Mutating a minibinder against a Nocardia nova TY-Chap domain

A phenylalanine ends the target chain, offering an aromatic ring at the edge of a site built largely from beta strands. The target is the TY-Chap N-terminal domain-containing protein of Nocardia nova, possibly just one domain of it, and the binder is a helical miniprotein of 85 residues. The structures and binding effects described here all come from prediction, not measurement.

Target sequence: MDEVVALVRRTLAATTGDGDDVAVLTAGAGFVQWLGYPDAVQIEITHPALAQRKSWWRRSSPPNPLREAKIAALTDLGFTQGPVNYGREISTTELDWDQIAAIIASVLDRVLDVRDADSISIETF

Starting binder: REWEGMSLDELKERILKVLDEYEEYIYENIPEGDIDEMVDLINEARDETDEAIDDDLVALMKFVARIIFKIGFNADEFAQEVEAA

Predicted starting complex, target first:
């Protein structure tokens, strides 16, 4: 976890200053991406397990404990469902960059199931 | 990334070409209540490119990122499509 937090913190530093502005962290089938500003970050997350699509012949989806657990983790971390992805915008007047990095690392752990920083593919631009 | 060696005009043209393909995706995938906002963002990108948009590459990429985040697309996959256009 500390290694993942450090990775996220460095990526935030690279994308919230004068350099790049966008980060995409891919782990398995899911990704976390963000748009950085000097004093804020707009974060978006998706994973296939978050998808819910009911067929026209079923009135309700069967319970999905994996999906429910990931949604609960996102809710605990302050994320809300947007049109397609879950998202959160965080200002540095609310949380400092170390705290923001810890939140993103928690998403990588609890939602994308990251155990090892080596499993994360990073693109910034 | 390959666009770092492109002129701004060429990059804008490629971005718009790729964005044109997303209109059908929006109608097929975006919740009904958000469709007008997505279409408005795409049309703003076209207007800004045809007029006095800020020529700073950073401002352009931030504007594009707003669009692709709103439609839920992976930003790196979008960037690869622009590079291939």
């Amino acid at each position: 976890m500390d290694e993942v937090v450090a990775l996220v913190r460095r990526t935030l530093a690279a994308t919230t200053g004068d350099g790049d502005d966008v980060a995409v962290l891919t782990a398995g089938a899911g990704f976390v991406q963000w748009l950085g500003y000097p004093d804020a970050v707009q974060i978006e997350i998706t994973h296939p397990a978050l998808a819910q699509r009911k067929s026209w012949w079923r009135r309700s989806s069967p319970p999905n404990p994996l999906r429910e657990a990931k949604i609960a983790a996102l809710t605990d971390l302050g994320f809300t469902q947007g049109p397609v992805n879950y998202g959160r915008e965080i200002s540095t007047t609310e949380l400092d960059w170390d705290q923001i990095a810890a939140i993103i690392a928690s998403v990588l752990d609890r939602v994308l199931d990251v155990r090892d920083a080596d499993s994360i593919s990073i693109e910034t631009f | 990334r390959e666009w770092e060696g492109m002129s701004l005009d060429e990059l804008k043209e490629r971005i718009l070409k790729v964005l044109d393909e997303y209109e059908e995706y929006i109608y097929e995938n975006i919740p009904e209540g958000d469709i007008d906002e997505m279409v408005d963002l795409i049309n703003e990108a076209r207007d800004e490119t045809d007029e006095a948009i800020d020529d700073d590459l950073v401002a352009l990429m931030k504007f594009v990122a707003r669009i692709i985040f709103k439609i839920g697309f992976n930003a790196d996959e979008f960037a690869q499509e622009v590079e291939a256009a």

At the start, binder R1, W3 and A79 rest against that phenylalanine, target F125. Binder F69 lies across target V22, Q33, W34, L35 and E44, while binder R1 and K62 form salt bridges with target E123 and D21. Every mutation below is in the binder and is judged against the current lead, the best design so far.

Trial 1. Our calculations indicate that K70R/F73Y/A75I disfavors complex formation. In the starting design, K70 in helix 3 grazes target P83, while F73 in the following loop and A75 in helix 4 make backbone hydrogen bonds to target Q33. The variant cannot be placed reliably on the target. Three larger side chains may crowd this turn, but none can be singled out, and all are dropped.

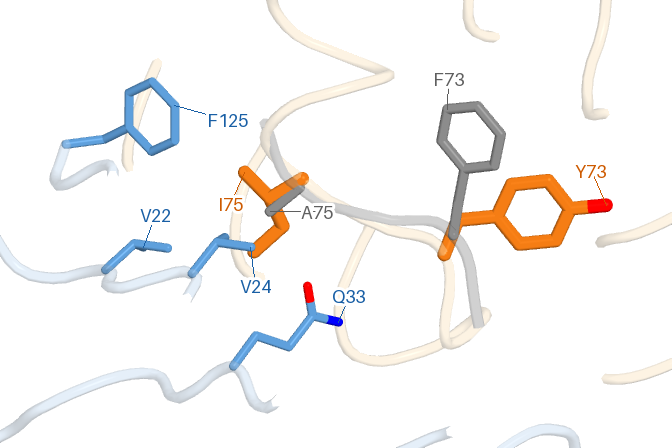
A75I and F73Y near target V22, V24, Q33 and F125, with old side chains gray, new ones orange and target residues blue. Here and below, any dashes link polar atoms that lie close in one sampled model; some don't hold up in repeat predictions, and the text doesn't count them.

Trial 2. W3Y/K70F/A79S is predicted to yield a looser binder. It shrinks the N-terminal loop's W3 and makes helix 4's A79 polar, both against target F125, and removes the charge of K70 near target P83. A less hydrophobic seat for F125 could contribute, though the variant's position is too uncertain to tell. The starting design stays the lead.

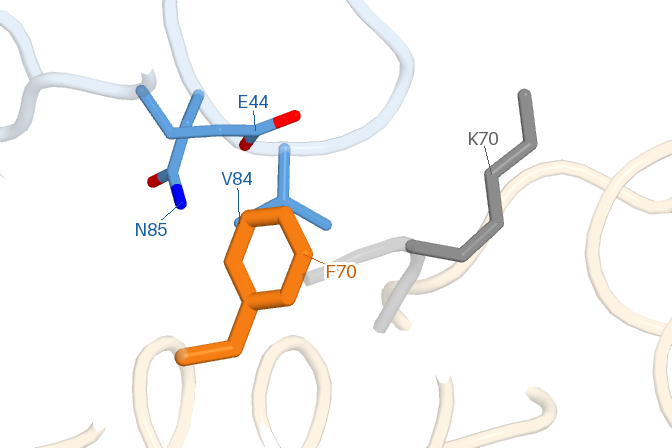
K70F laid onto the earlier pose, near target E44, V84 and N85.

Trial 3. The computed outcome of D34Y is a gain in binding. The aspartate in helix 2 only brushes target P83, whereas tyrosine settles against it, probably because an aromatic face suits a proline ring. Elsewhere, binder R66 gains contact and a salt bridge with target D21, and binder F69 reaches target Q42. D34Y is carried forward.

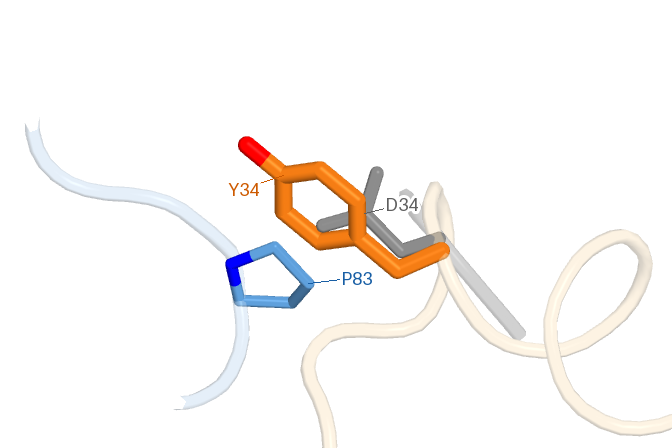
D34Y beside target P83.

Trial 4. The calculations indicate that Y34T/F73M/D76Q strongly disfavors the complex. Threonine hardly reaches target P83. Methionine keeps the backbone bond to target Q33 but loses the phenylalanine's contact with target V84. In helix 4, glutamine removes a like-charge pairing with target E123 but lets go of target V24. The binder shifts, making a few new contacts while losing salt bridges to target E123 and D20. Lost packing plausibly outweighs any electrostatic relief, and the current lead stands.

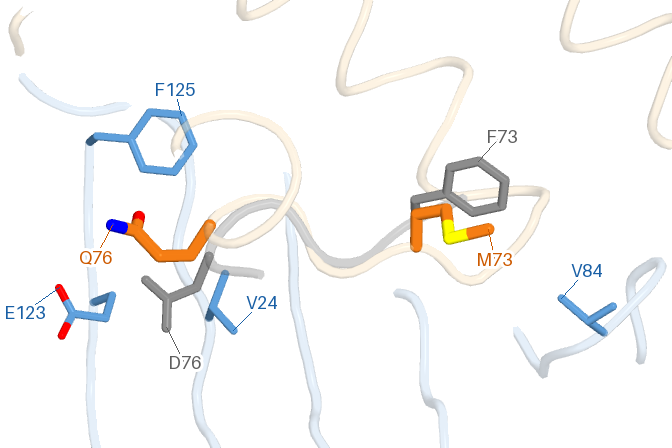
D76Q and F73M among target V24, V84, E123 and F125.

Trial 5. R66E/F69Q yields a much looser binder in the model. In helix 3, R66 touches target L35 and pairs with target D21, while F69 spreads over the central strands. The variant has no dependable placement. A likely reading is that glutamate repels D21 and glutamine cannot replace a broad hydrophobic ring, though the two effects are not separated. Neither mutation is kept.

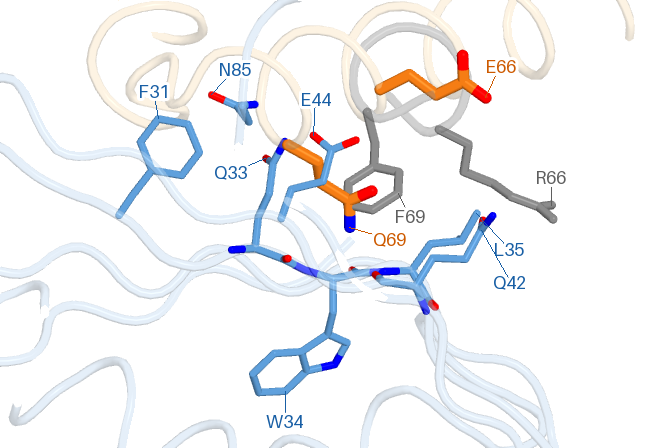
F69Q and R66E laid onto the earlier pose, near target Q33, W34, L35, Q42 and E44.

Trial 6. The predicted outcome of F73L/N74Y is a large loss of binding. Both residues sit in the loop before helix 4, where F73 meets target Q33 and V84, and N74 meets target F31. No clear binding arrangement emerges. Moving the aromatic ring one position along may disturb a closely fitted turn, and the pair is discarded.

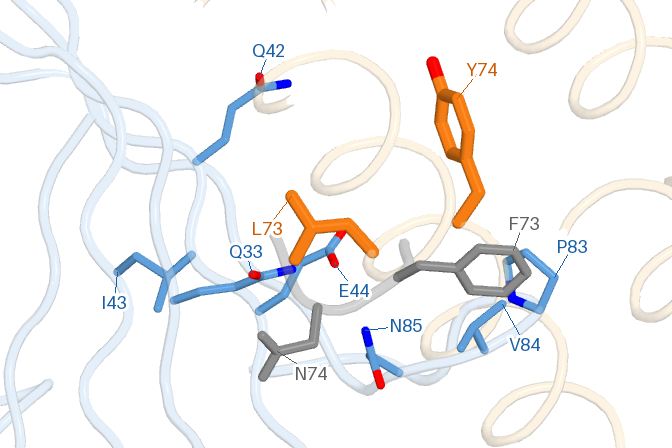
F73L and N74Y laid onto the earlier pose, near target Q33, E44, V84 and N85.

Trial 7. Our calculations indicate that Y34Q/R66K favors complex formation. Glutamine still rests on target P83, so this contact does not require a ring. Lysine preserves arginine's contacts with target D21 and L35, including the salt bridge. These unchanged contacts do not explain the gain, but both mutations enter the current lead.

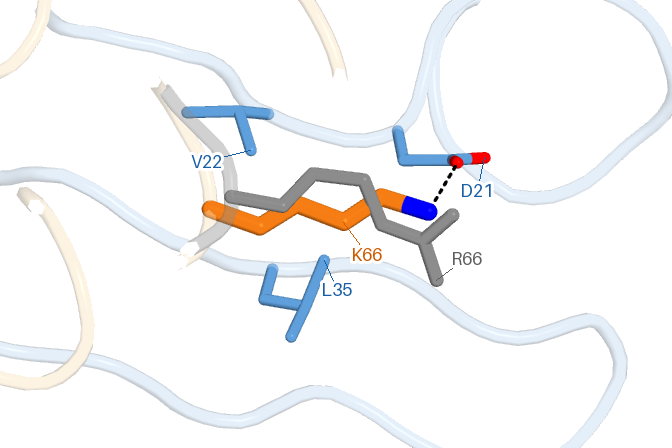
R66K near target D21, V22 and L35.

Trial 8. K62R/F69H/N74S is expected to yield a far looser binder. In the current lead, K62 in helix 3 pairs with target D20 and touches target F125, F69 covers the strands, and N74 meets target F31. The variant's placement is unresolved. Histidine is smaller and more polar than phenylalanine, so position 69 is again a suspect, though not an isolated one. All three mutations are dropped.

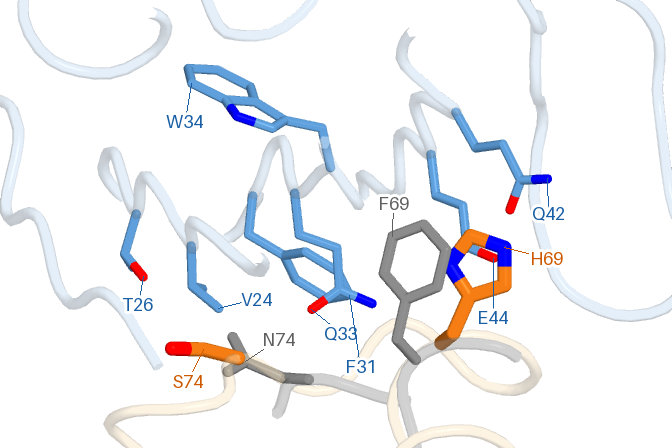
F69H and N74S laid onto the earlier pose, near target F31, Q33, W34, Q42 and E44.

Trial 9. The modelled outcome of W3Y/N29Y is a gain in binding. W3 by now has no stable target contact, and tyrosine just skims target F125. Position 29, in helix 1, makes no lasting contact before or after. Binder R1 gains packing against F125, so the smaller ring may let the N-terminus settle, although neither mutation can be credited alone. Both are retained.

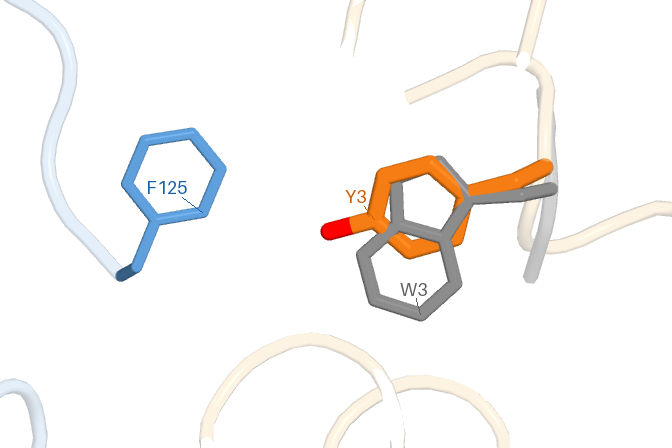
W3Y beside target F125.

Trial 10. The calculations indicate that R1Y/Q34E strongly disfavors the complex. Tyrosine cannot make R1's salt bridge to target E123, and glutamate puts a charge where Q34 rests on target P83. With no trustworthy structure for the variant, the cause is open, though the earlier gain from replacing aspartate hints that position 34 dislikes acids. The current lead is unchanged.

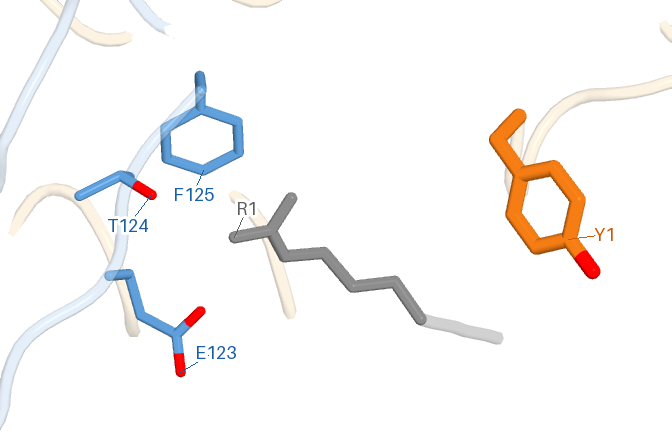
R1Y laid onto the earlier pose, near target E123, T124 and F125.

Trial 11. M38K/I53T/A75P is predicted to yield a tighter binder. In helix 2, lysine gives up methionine's contact with target V84 and only grazes target P83. Position 53, in a loop, stays clear of the target. At the start of helix 4, proline trades alanine's backbone bond to target Q33 for packing against target V22, V24 and F125. A compact ring that suits both a helix's first turn and a hydrophobic patch is the likeliest contributor, though it is not tested alone. All three are carried forward.

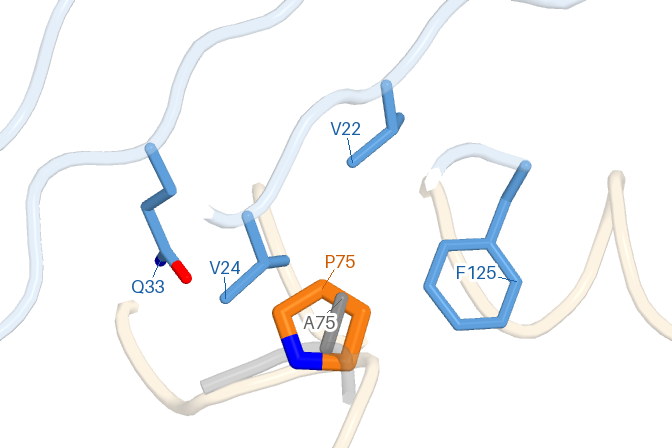
A75P among target V22, V24, Q33 and F125.

Trial 12. The computed outcome of R1H is no real change in binding. Histidine keeps the N-terminal contact with target F125 but loses the salt bridge to target E123. That charge pair therefore seems dispensable, perhaps because it lies at a flexible chain end. The current lead keeps R1.

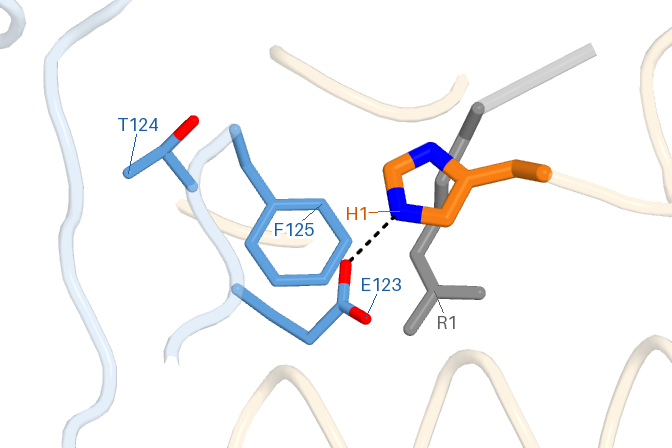
R1H near target E123, T124 and F125.

Trial 13. Our calculations indicate that Q34Y/P75Y strongly disfavors complex formation. The mutations alter the contacts with target P83 and with the patch of target V22, V24 and F125, and the variant finds no convincing placement. Since tyrosine served well at position 34 earlier, suspicion falls on its bulk in proline's niche. Neither is adopted.

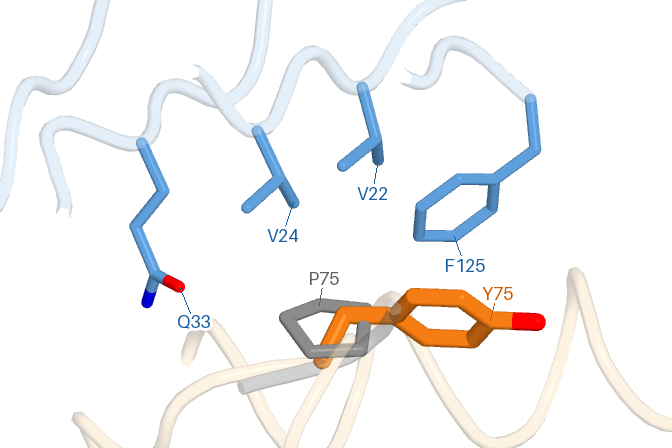
P75Y among target V22, V24, Q33 and F125.

Trial 14. G72W yields a much looser binder in the model. G72, in the loop after helix 3, makes a backbone hydrogen bond to target N85, and with tryptophan the binder cannot be positioned with any certainty. Glycine probably permits a close approach, or a backbone bend, that such a large residue cannot. G72 stays.

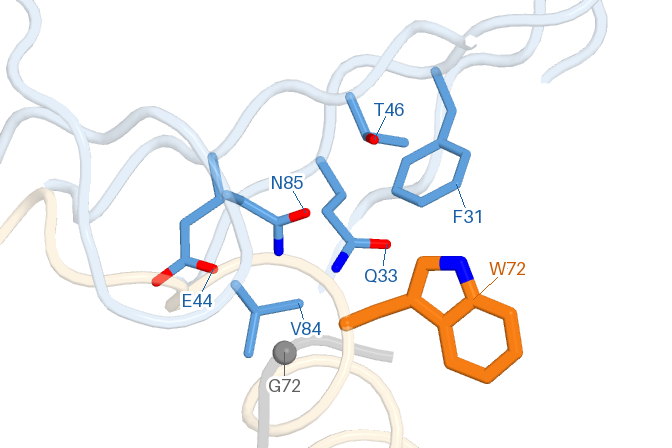
G72W laid onto the earlier pose, near target F31, Q33, E44, V84 and N85.

Trial 15. The predicted outcome of R1G/N74R is a large loss of binding. Glycine loses R1's hold on both target E123 and F125, while arginine touches target F31 as N74 does. Since R1H showed little dependence on the salt bridge, lost F125 packing or a poorer fit in the loop at 74 is the more likely cause. The pair is set aside.

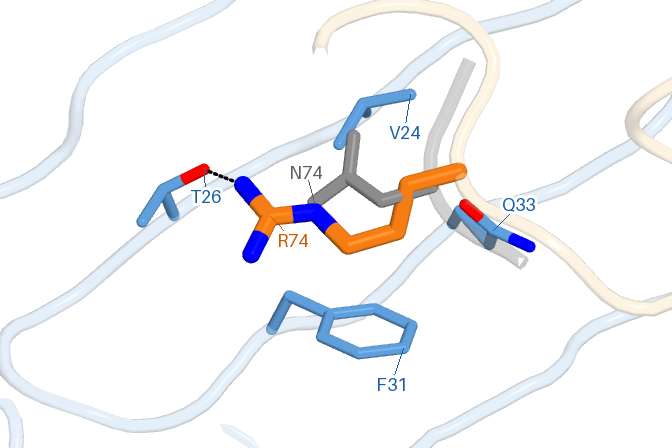
N74R near target V24, T26, F31 and Q33.

Trial 16. The calculations indicate that E28A/D76W disfavors the complex. Alanine removes helix 1's faint contact with target R53. Tryptophan touches target V24, E123 and F125 just as aspartate does, without the like charge beside E123. The contacts do not readily explain the loss, though the large ring may fit awkwardly. The current lead stands.

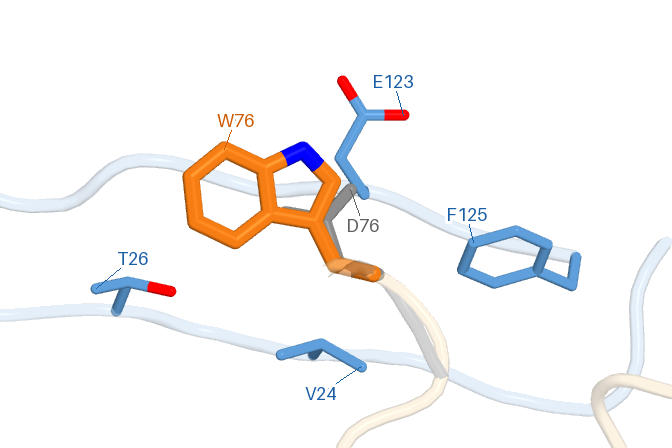
D76W among target V24, T26, E123 and F125.

Trial 17. E2A/Q34Y/V58K is expected to yield a tighter binder. Tyrosine takes over glutamine's contact with target P83, while positions 2, in the N-terminal loop, and 58, in helix 3, make no stable contact either way. Binder M61 now meets target F125, and binder K62 lies against target D20 and D21, though it loses its salt bridge to D20. Removing an acid and adding a lysine may suit this acidic site, but the credit cannot be divided. All three join the current lead.

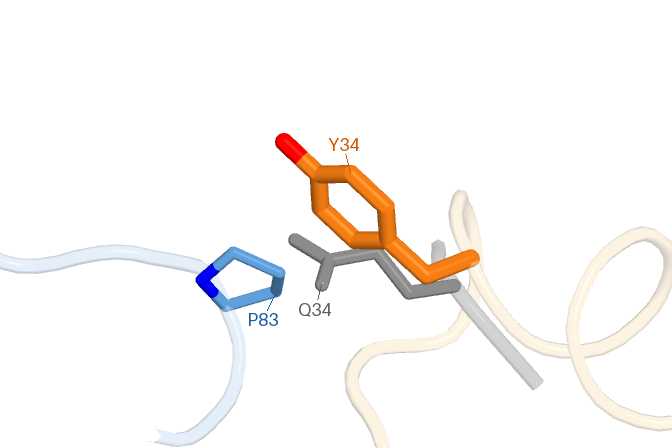
Q34Y beside target P83.

Trial 18. The modelled outcome of R1H/D76L is essentially unchanged binding. Histidine stays against target F125 and replaces the salt bridge to target E123 with a hydrogen bond. Leucine keeps aspartate's contacts with target V24 and E123, sheds the like charge and reaches F125. Binder K58 gains a salt bridge to target D20, while binder M61 leaves F125. These changes appear to balance, and neither mutation is kept.

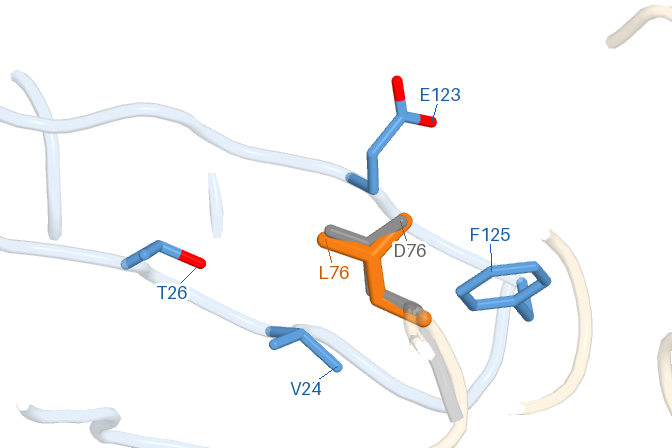
D76L among target V24, T26, E123 and F125.

The best design overall comes from trial 17 and carries E2A/W3Y/N29Y/D34Y/M38K/I53T/V58K/R66K/A75P. It is predicted to bind far better than the starting design, with a confidently modelled interface.

Final binder: RAYEGMSLDELKERILKVLDEYEEYIYEYIPEGYIDEKVDLINEARDETDEATDDDLKALMKFVAKIIFKIGFNPDEFAQEVEAA

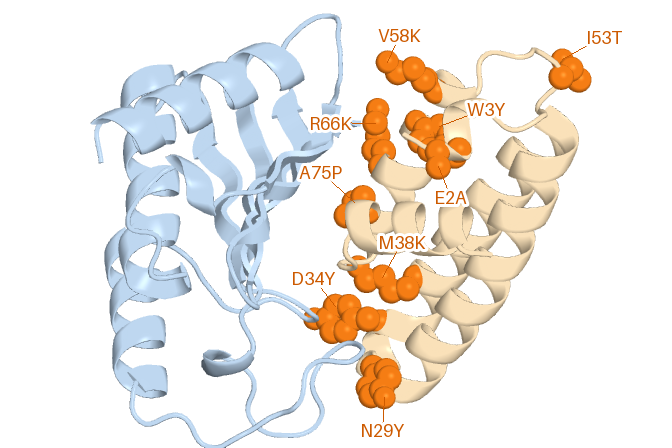
The final complex, with the target pale blue, the binder pale orange and side chains that differ from the start as orange spheres.

For this target, the predictions favor a binder that covers the strands with F69 and follows them closely with the G72, F73 and N74 loop, whose backbone bonds to target N85 and Q33. They favor a compact proline at 75 against target V22, V24 and F125, with binder R1, M61, K62, A65 and A79 also surrounding F125. Positive side chains at 62 and 66 suit the acidic patch at target D20 and D21, and tyrosine or glutamine at 34 suits target P83. Position 1 accepts arginine or histidine, and position 76 aspartate or leucine, with no clear reward for removing its charge.

The clearest thing to avoid is bulk at 72. Polar replacements at 69, large residues at 75, acids at 34 or 66, glycine at 1 and changes at 73 or 74 also accompany weaker predicted binding, although that evidence comes mostly from combined mutations.